# Fitting an antibody to a Planctomycetota transcriptional regulator

Let's begin with an isoleucine. It sat between two arginines on a loop of our target, a transcriptional regulator from Planctomycetota, offering a patch of hydrocarbon in a highly charged neighbourhood.

Here was the target: MLDLDLAVLDGHPEWRQVLLAYNDDIDSVILTDPETADFVARGFRPRIREVDNVPADQMTRVHGKLIAHGLLQVEITGRTGGMLYQLTAIGRRACLRLAGAVEEESLELASA

And here was the starting antibody Fv: VH: EVQLQQSGPELVKPGASVKVSCKASGYTSNNFIMYWVKQNHGESLEWIAYIRKVYGETFYNQKFQGKATVTLDKSSSTAFMHLNSLTSEDSAVYYCARQEKRRLFWGQGTLVTVSA VL: QAVVTQESALTTSPGETVTLTCRSSTGAITENINTNWVQEKPDHLFSGLIGVKNTRNPGVPARFSGSLTGDKAVLTITGAQTEDEAIYFCALLINKQWVFGGGTKLTVL

The predicted pose of the binder on its target:
Amino acid sequence: MLDLDLAVLDGHPEWRQVLLAYNDDIDSVILTDPETADFVARGFRPRIREVDNVPADQMTRVHGKLIAHGLLQVEITGRTGGMLYQLTAIGRRACLRLAGAVEEESLELASA
Amino acid sequence: EVQLQQSGPELVKPGASVKVSCKASGYTSNNFIMYWVKQNHGESLEWIAYIRKVYGETFYNQKFQGKATVTLDKSSSTAFMHLNSLTSEDSAVYYCARQEKRRLFWGQGTLVTVSA
Amino acid sequence: QAVVTQESALTTSPGETVTLTCRSSTGAITENINTNWVQEKPDHLFSGLIGVKNTRNPGVPARFSGSLTGDKAVLTITGAQTEDEAIYFCALLINKQWVFGGGTKLTVL
């Protein structure tokens, strides 16, 4: 169940996989670094470098596409100038709809 | 959900090396942390290392620096821990544990016995 | 080096509420500290119970809950059952290092 603004994800399984990787709980990325703690608490995290079934040489391009389509955002942090990433509101809605479609299909199969 | 199957028990002589495997099966997430833990004879637990999959990062307990090396295979479905230069103090049960989101799944343990 | 301290042993009875505590030598345990509670049953059977931000793992009975009280992390078993007899470990992530407590042996009589 996708609206027209999210149709761009059709035909781009690598974009969907990277986008969904940013939707995992920040708990798996909880850092003890004081400089980034406030950003991490707000949902920002270091750039994800490895996603299954996405070639490493495509990761930069996929990040750029997700940012350009308003699904992912980036912040330059702190005194060290590091970059942290987070789903936008649109990106988060896209992830929920993708997960909801999968869950809805599974529930229909289970109730049959 | 996720099941972790570790390799079988090892009986080795001092100075040998062992490689413990930990295979994840079932529905798994691309974003996980893999932990390795030693359970000593007194039942105390010590962490050895952990791997943060999506960041390609590995962290070691300083006590095990140089003793243990942890890796993932290319598919990331199997994790490995290599222990070198074994002594009787390395005799223990070794566990892998996999964290996906807020869920933590444990392997069944691998007994390593170092005996002359 | 950080030390995590737990009661060595506690005894309770079926139906009673029991609390297990976890303290850090480095200071108060806050919600920003990654805290895990792990159960060990006989034959080295480990199960994760409570994870980050005191989140109960799926499949863990509702009688298990985690909280922060004062400077300590607390595991509460409300209405203990005989199958809850086990060793309970607290583990804290401190300065990128995991530190385990010594474990609490819970006996349910």
């Amino acid at each position: 169940m996708l609206d027209l603004d999210l149709a761009v994800l059709d035909g781009h399984p690598e974009w969907r996989q990277v986008l969904l990787a940013y939707n995992d709980d920040i708990d798996s990325v909880i850092l003890t670094d004081p400089e980034t703690a406030d950003f991490v608490a707000r949902g920002f995290r270091p750039r994800i470098r490895e996603v299954d079934n996405v070639p490493a040489d495509q990761m930069t391009r996929v990040h750029g596409k997700l940012i350009a389509h308003g699904l992912l955002q980036v912040e330059i942090t702190g005194r060290t100038g590091g970059m942290l990433y987070q789903l936008t509101a649109i990106g988060r809605r896209a992830c929920l709809r993708l997960a909801g479609a999968v869950e809805e299909e599974s529930l229909e199969l289970a109730s049959a | 959900e996720v099941q972790l199957q570790q390799s079988g028990p090892e009986l080795v002589k001092p100075g040998a090396s062992v490689k413990v495997s930990c295979k994840a099966s079932g529905y798994t997430s691309n974003n996980f942390i893999m932990y390795w833990v030693k359970q000593n004879h007194g039942e105390s637990l010590e962490w050895i290392a952990y791997i943060r999959k999506v960041y390609g990062e590995t962290f070691y307990n300083q006590k095990f620096q140089g003793k243990a090396t942890v890796t993932l295979d290319k598919s990331s479905s199997t994790a490995f821990m290599h222990l070198n230069s074994l002594t009787s103090e390395d005799s223990a049960v070794y566990y892998c544990a996999r964290q996906e989101k807020r869920r933590l799944f444990w392997g069944q343990g691998t007994l390593v016995t170092v005996s002359a | 080096q950080a030390v995590v301290t737990q009661e060595s042993a506690l005894t309770t009875s079926p139906g009673e509420t029991v609390t297990l505590t976890c303290r850090s030598s480095t200071g108060a345990i806050t919600e920003n500290i990654n805290t895990n509670w792990v159960q060990e049953k006989p034959d080295h059977l480990f199960s994760g119970l409570i994870g980050v931000k005191n989140t109960r793992n799926p499949g863990v009975p509702a009688r298990f809950s985690g909280s922060l009280t004062g400077d300590k992390a607390v595991l509460t078993i409300t209405g203990a059952q005989t199958e809850d007899e086990a060793i309970y470990f607290c583990a804290l992530l401190i300065n990128k290092q995991w530190v385990f407590g010594g474990g609490t042996k819970l006996t349910v009589l």

Every structure and binding effect I describe was predicted by computer, not measured at the bench. Antibody residues carry HC or LC, for heavy or light chain, and are numbered sequentially along each chain. Unlabelled residues belong to the target.

At the outset, HC V54 and HC Y55 in CDR-H2 lay against that isoleucine, I48, while HC K53 formed salt bridges with E50 and D52. Each mutant was built on the best design so far, the incumbent, and compared with it.

## HC N31Y/V54P/Y55L

In CDR-H1, HC N31 hydrogen-bonded to D24. HC V54 paired its backbone with R49 and E50, and HC Y55 lay along P46, R47 and I48.

With all three replaced, predicted affinity fell sharply, and no reliable binding mode emerged. Proline lacks a backbone NH and could have broken the pairing, though its effect was not isolated.

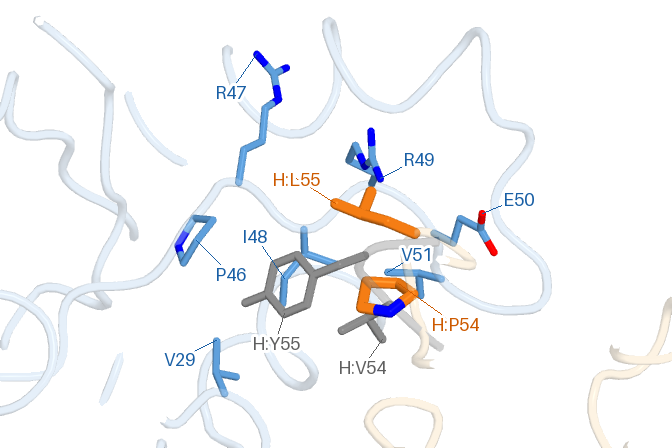
HC Y55L/V54P overlaid on the earlier pose near P46 to V51, with old side chains gray, new ones orange and target residues blue. Here and below, any dashes link polar atoms that lie close in one sampled model; the description keeps to bonds found in a majority of the models.

## HC S29A/N30A

Within CDR-H1, HC S29 grazed D24, while HC N30 rested on V51 and D52 and hydrogen-bonded to the D52 backbone.

The double alanine underperformed badly in silico and could not be placed with confidence. Removing the polar side chains may have loosened this edge of the interface.

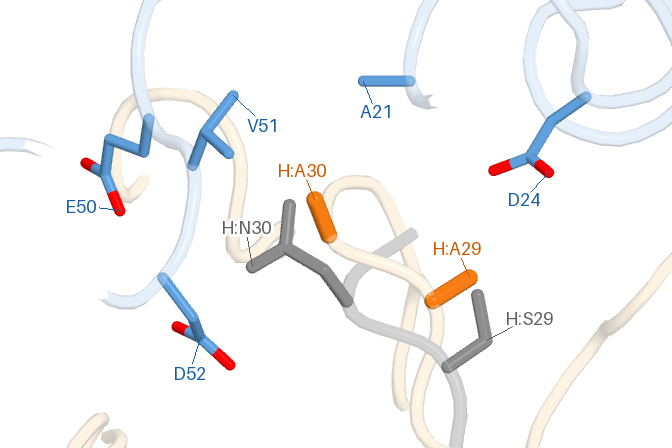
HC S29A/N30A on the earlier pose, beside D24, V51 and D52.

## HC N30S/G56R and LC K96I

Here HC N30, the partner of D52, changed along with two peripheral residues: HC G56 near R49 and E50, and LC K96 near T32.

The modelled interface deteriorated severely, leaving no trustworthy pose. One suspect was the loss of glycine, since arginine might have crowded or reshaped CDR-H2.

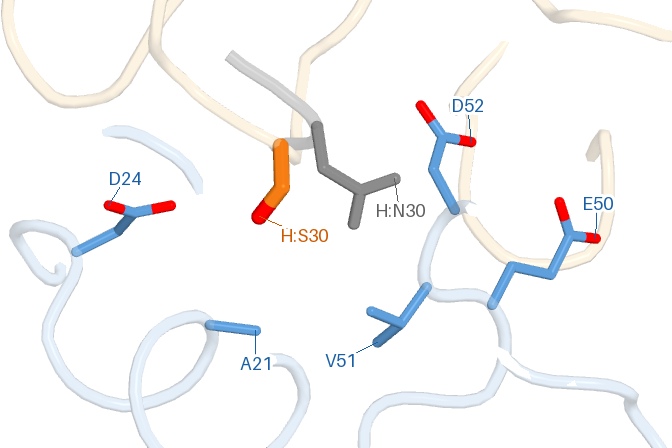
HC N30S on the earlier pose, near E50, V51 and D52.

## HC N31T/Y55K and LC K96S

HC N31 had bonded to D24, HC Y55 had covered P46 to I48, and LC K96, in CDR-L3, had just reached T32.

This mutant was expected to be a far weaker binder, and its placement was uncertain. A flexible, charged lysine was plausibly a poor substitute for a flat ring on this arginine-rich loop.

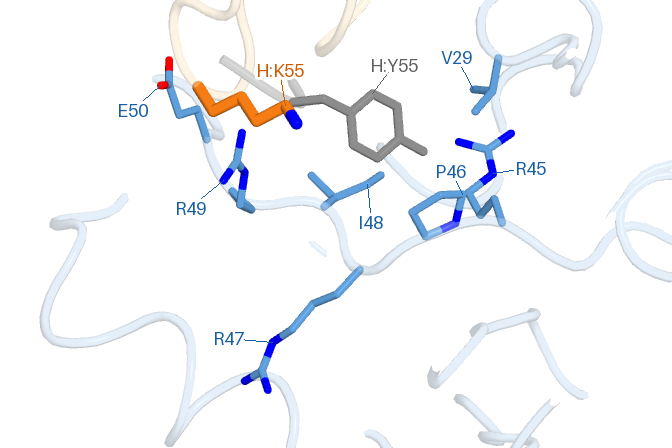
HC Y55K superimposed on the earlier pose, against R45 to E50.

## HC N31D and LC V52I

Next, an acid replaced the HC N31 amide facing D24. LC V52, in CDR-L2, had no consistent target contact.

Predicted affinity was essentially unchanged, so the starting design stayed. HC D31 formed a salt bridge with R45 but sat near the like-charged D24, and attraction and repulsion may have cancelled. LC I52 remained out of contact.

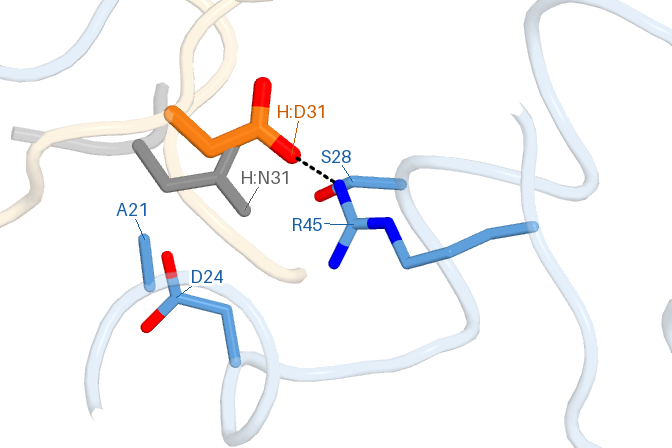
HC N31D with D24, S28 and R45.

## HC V54R/E57Q

Back in CDR-H2, HC V54 touched I48 and paired with the backbone of R49 and E50. HC E57 only brushed R49.

Predicted affinity rose sharply, and this became the incumbent. HC R54 kept the valine's contacts while adding a salt bridge to D24 and a hydrogen bond to the A21 backbone, despite approaching the positive R45. HC Q57 skimmed P46. Elsewhere, HC R52 gained a bond to the I30 backbone, and HC K53 lost its bridge to D52.

Arginine probably suited this spot because its hydrocarbon stem could cover I48 while its tip reached an acid. Removing a glutamate near an acidic target may also have helped.

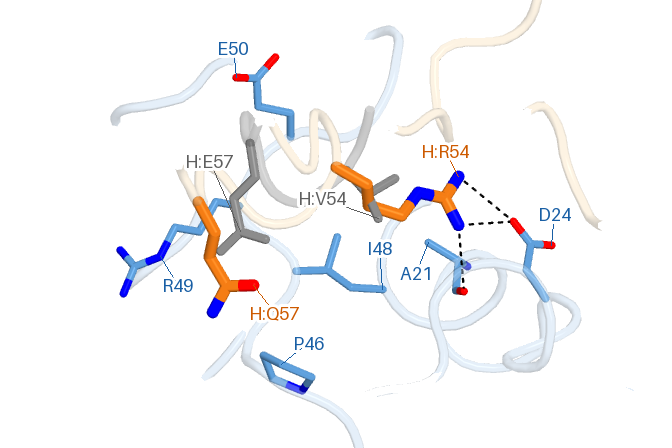
HC V54R/E57Q among A21, D24, P46 and I48.

## HC N30S and LC I33T/K96G

In the new incumbent, HC N30 hydrogen-bonded to D52, LC I33 in CDR-L1 grazed T32, and LC K96 formed a salt bridge with D33.

The modelled interface improved, and all three substitutions were carried forward. In a shifted pose, HC S30 bonded to both the backbone and side chain of D52, LC T33 brushed V29, and LC G96 made backbone hydrogen bonds with T32. HC R54 now also reached D27, and HC I33 settled on I30. Smaller side chains may together have allowed a closer fit.

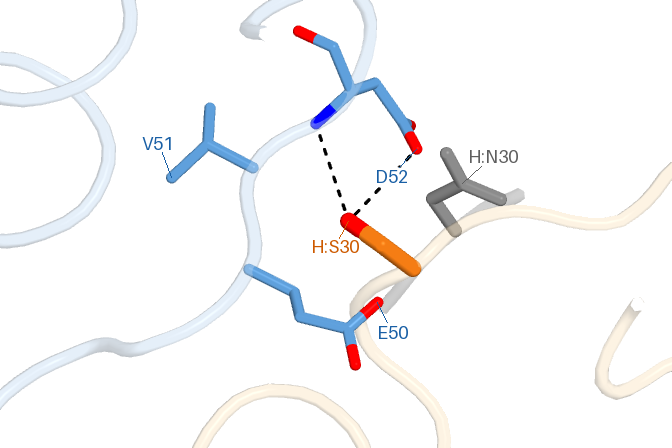
HC N30S beside E50, V51 and D52.

## HC F59W and LC V52I

Two hydrophobic residues grew larger: HC F59, which leaned on D33, and LC V52, which now touched I26 and V29.

The mutant roughly matched the incumbent in silico and was not kept. HC W59 lost steady contact, and LC I52 only skimmed V29 and I30. New hydrogen bonds, from HC N31 to D27 and LC N34 to the V29 backbone, perhaps compensated.

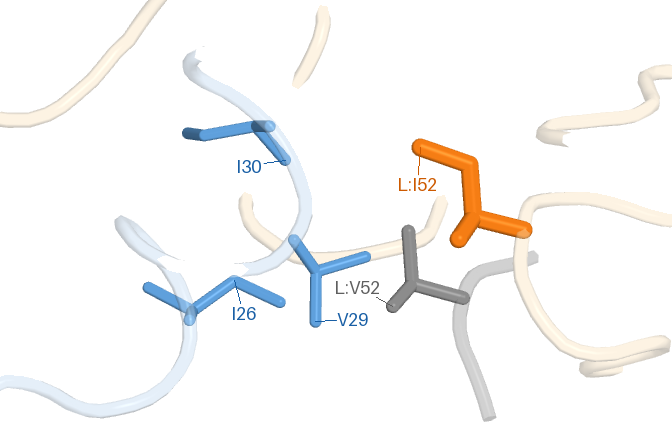
LC V52I facing I26, V29 and I30.

## HC R54N and LC N32Y

By now HC R54 bridged to D24 and D27 and lay against A21 and I48. LC N32 was at the fringe of V29.

Predicted affinity decreased steeply, with no dependable pose. Asparagine, short and neutral, presumably could not replace the arginine's reach or charge, although the added tyrosine may have contributed.

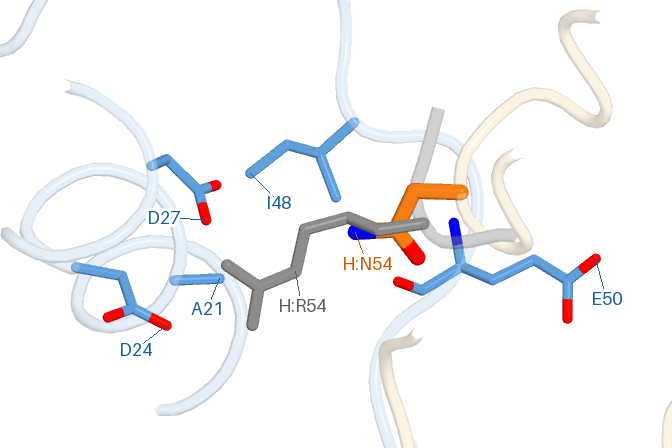
HC R54N on the earlier pose, among A21, D24, D27 and I48.

## HC N31T and LC T33V

HC N31 hydrogen-bonded to D24, and LC T33 made glancing contact with V29.

Modest as the substitutions looked, the mutant was expected to bind far more weakly, and no clear pose emerged to explain why. Threonine's branching may have disturbed CDR-H1, but it was never tested alone.

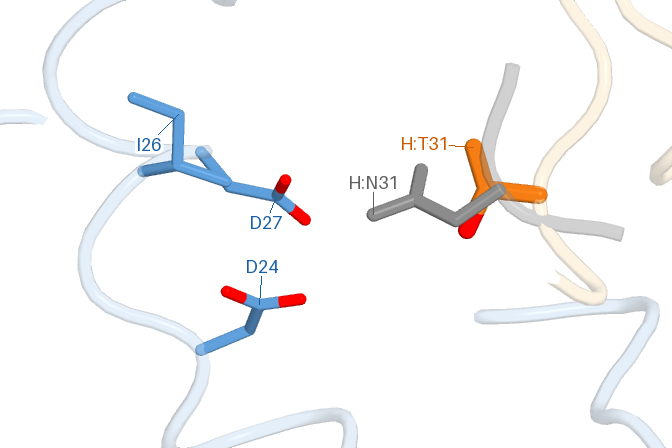
HC N31T overlaid on the earlier pose, near D24, I26 and D27.

## HC I33Y/R52Y and LC V52L

HC I33 rested on I30, HC R52 touched L31 and paired with D33, and LC V52 met I26 and V29.

The modelled interface deteriorated drastically, and the antibody found no convincing position. Two tyrosines may have been too bulky around I30 and L31, and neither supplied a charge for D33.

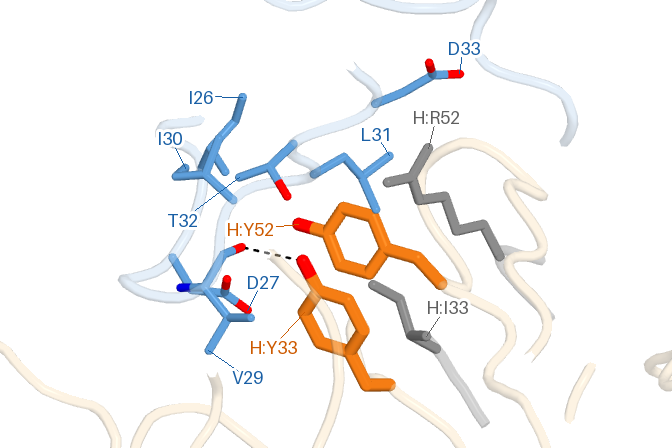
HC I33Y/R52Y around I30, L31 and D33.

## LC Q97E/W98L

Now consider LC Q97 and LC W98 in CDR-L3, neither of which touched the target consistently.

This mutant outperformed the incumbent in silico and replaced it. The new residues also stayed out of contact. Elsewhere, HC N31 bonded to D27, HC R52 regained a bond to the I30 backbone, and HC Y55 met R47, while packing against P46 by HC Q57 and against I26 by HC R102 faded. An indirect adjustment of the loops was possible, but direct contacts did not explain the gain.

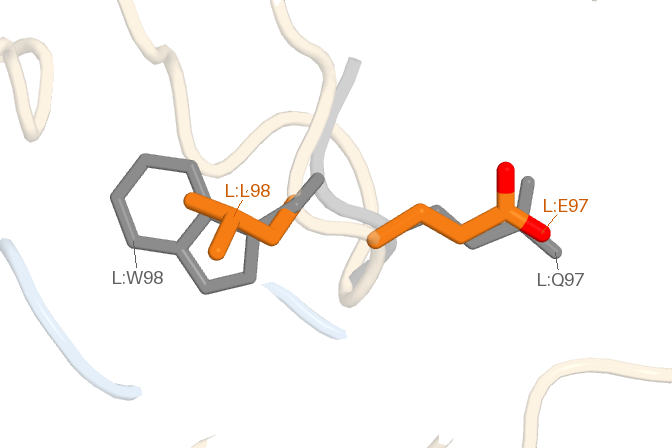
LC Q97E/W98L, with no target residue close enough to draw.

## HC R52L and LC T33F

HC R52 held the I30 backbone, lay on L31 and bridged to D33. LC T33 still only brushed V29.

Predicted affinity fell a long way. The pose shifted, with HC L52 against V29 and LC F33 out of contact. HC N31 and HC Y55 both lost their bonds to D27. The arginine's polar contacts had probably helped keep its neighbours aligned.

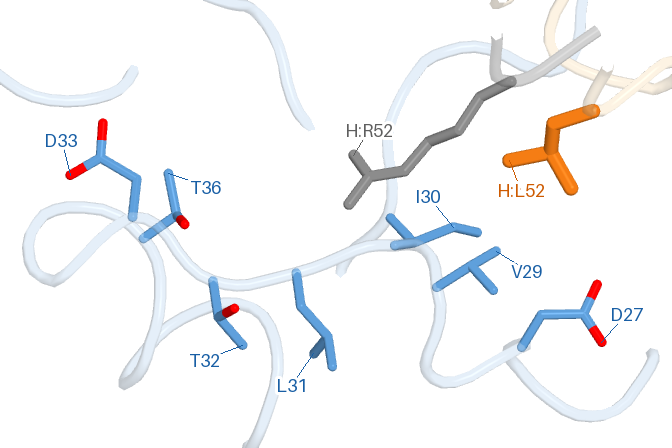
HC R52L near V29, I30, L31 and D33.

## HC R54S/Y55F

HC R54 engaged D24 and D27, while HC Y55 hydrogen-bonded to D27 and nestled against L31 and P46 to I48.

A much weaker binder was predicted, without a credible pose. The likely cost was losing the arginine's charge and the tyrosine's hydroxyl together, both of which had served D27.

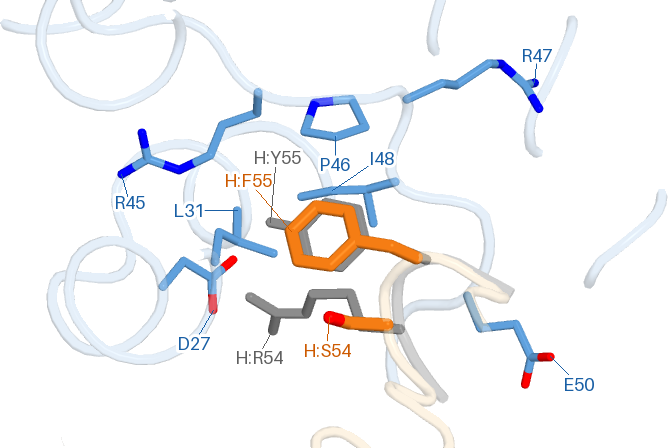
HC R54S/Y55F on the earlier pose, with D27, L31 and I48.

## HC N31Y/Y55W

Both original residues hydrogen-bonded to D27, and HC Y55 also filled the space between L31 and the I48 loop.

In silico, the mutant underperformed heavily, and its binding mode was unresolved. Tryptophan may have been too broad for that space, and it lacked tyrosine's hydroxyl.

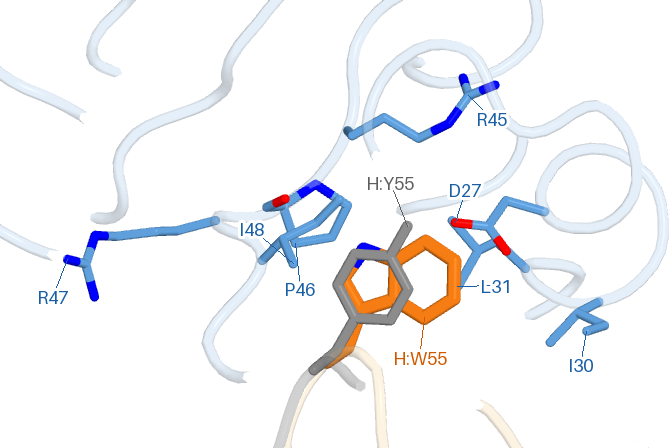
HC Y55W superimposed on the earlier pose, among D27, L31, P46 and I48.

## HC N31Y/R52M and LC I94N

HC N31 bonded to D27, HC R52 engaged I30, L31 and D33, and LC I94 lightly touched T32.

Predicted affinity decreased, plainly though not drastically. HC Y31 kept a bond to D27 and spread over D24 and I26, so a ring could fit there. LC N94 still grazed T32. HC M52 lay on I30 and L31 without the arginine's polar bonds, and HC R54 lost its bridge to D27. Those losses probably outweighed the added packing.

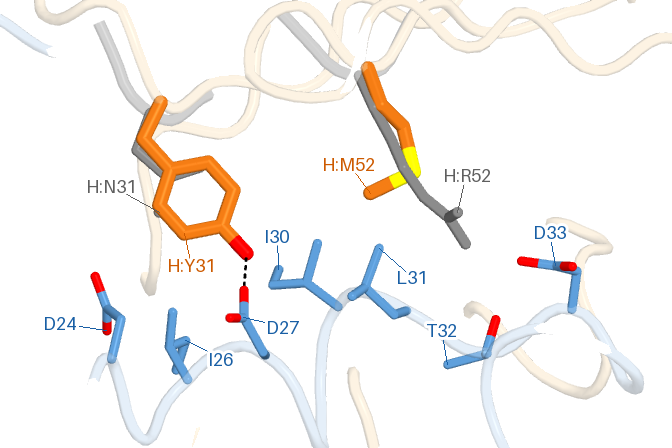
HC N31Y/R52M alongside D24, D27, I30 and D33.

## HC Y55L and LC G96D

HC Y55 linked D27 to the I48 loop, and LC G96 held T32 through its backbone.

The modelled interface deteriorated greatly, and no pose could be trusted. Leucine offered neither ring nor hydroxyl, while aspartate may have strained CDR-L3 or repelled D33.

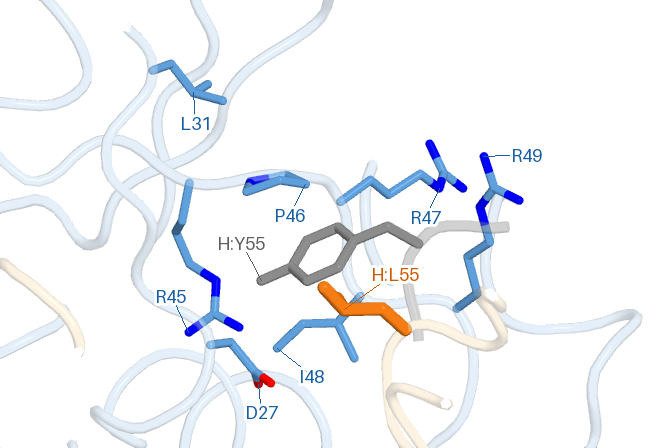
HC Y55L on the earlier pose, near D27, L31 and P46 to I48.

## HC R102Y and LC N34D/L93A

HC R102, in CDR-H3, skimmed I26. LC N34 sat against V29, and LC L93 against I30.

This mutant was expected to be a weaker binder, and the incumbent stayed. In a shifted pose, HC Y102 bonded to D25, LC D34 bonded to S28, and LC A93 touched V29. However, I30 lost its leucine partner, its packing with HC I33 and its bond to HC R52, which the new contacts apparently did not repay.

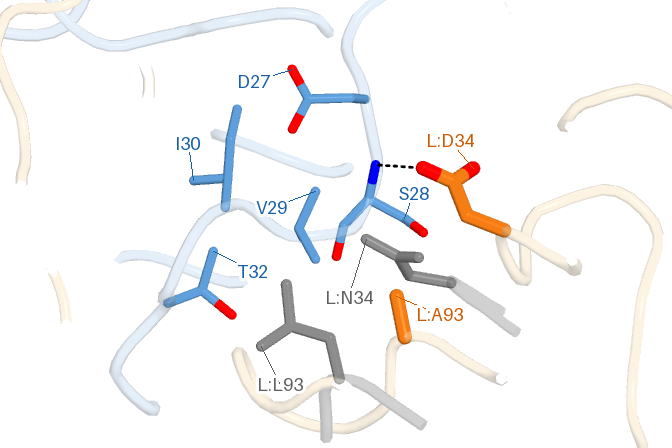
LC N34D/L93A beside S28, V29 and I30.

## What this target wanted

The best design was the mutant that added LC Q97E/W98L. Altogether it carried HC N30S/V54R/E57Q and LC I33T/K96G/Q97E/W98L, had a confidently modelled interface, and far outperformed the start in silico.

Its sequence was: VH: EVQLQQSGPELVKPGASVKVSCKASGYTSSNFIMYWVKQNHGESLEWIAYIRKRYGQTFYNQKFQGKATVTLDKSSSTAFMHLNSLTSEDSAVYYCARQEKRRLFWGQGTLVTVSA VL: QAVVTQESALTTSPGETVTLTCRSSTGAITENTNTNWVQEKPDHLFSGLIGVKNTRNPGVPARFSGSLTGDKAVLTITGAQTEDEAIYFCALLINGELVFGGGTKLTVL

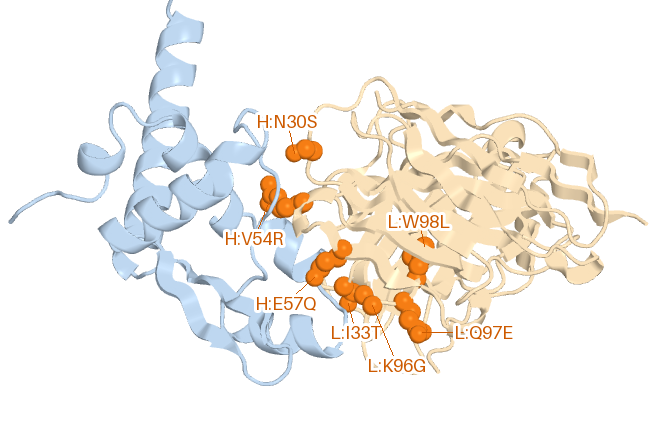
The whole final complex, with the target pale blue, the antibody pale orange and side chains that differ from the start as orange spheres.

So what should you take away? The predictions favored a CDR-H2 whose side chains combined packing with polar bonding. That meant arginine at HC 54, spanning I48 and the acids D24 and D27, and tyrosine at HC 55, with its ring on the loop and a hydrogen bond to D27. It also meant arginine at HC 52 for the I30 backbone, L31 and D33. HC K53 and HC K101, never varied, paired with E50 and D24.

Around that core, the favored design had small polar residues at HC 30 and HC 31, and glycine at LC 96 against T32. Medium-sized aliphatic residues at HC 33, LC 52 and LC 93 covered I26, V29 and I30.

The predictions argued against replacing either arginine or the tyrosine, even with another aromatic, and against crowding or uncovering I30. Because substitutions always came in groups, each single-position preference remained an inference.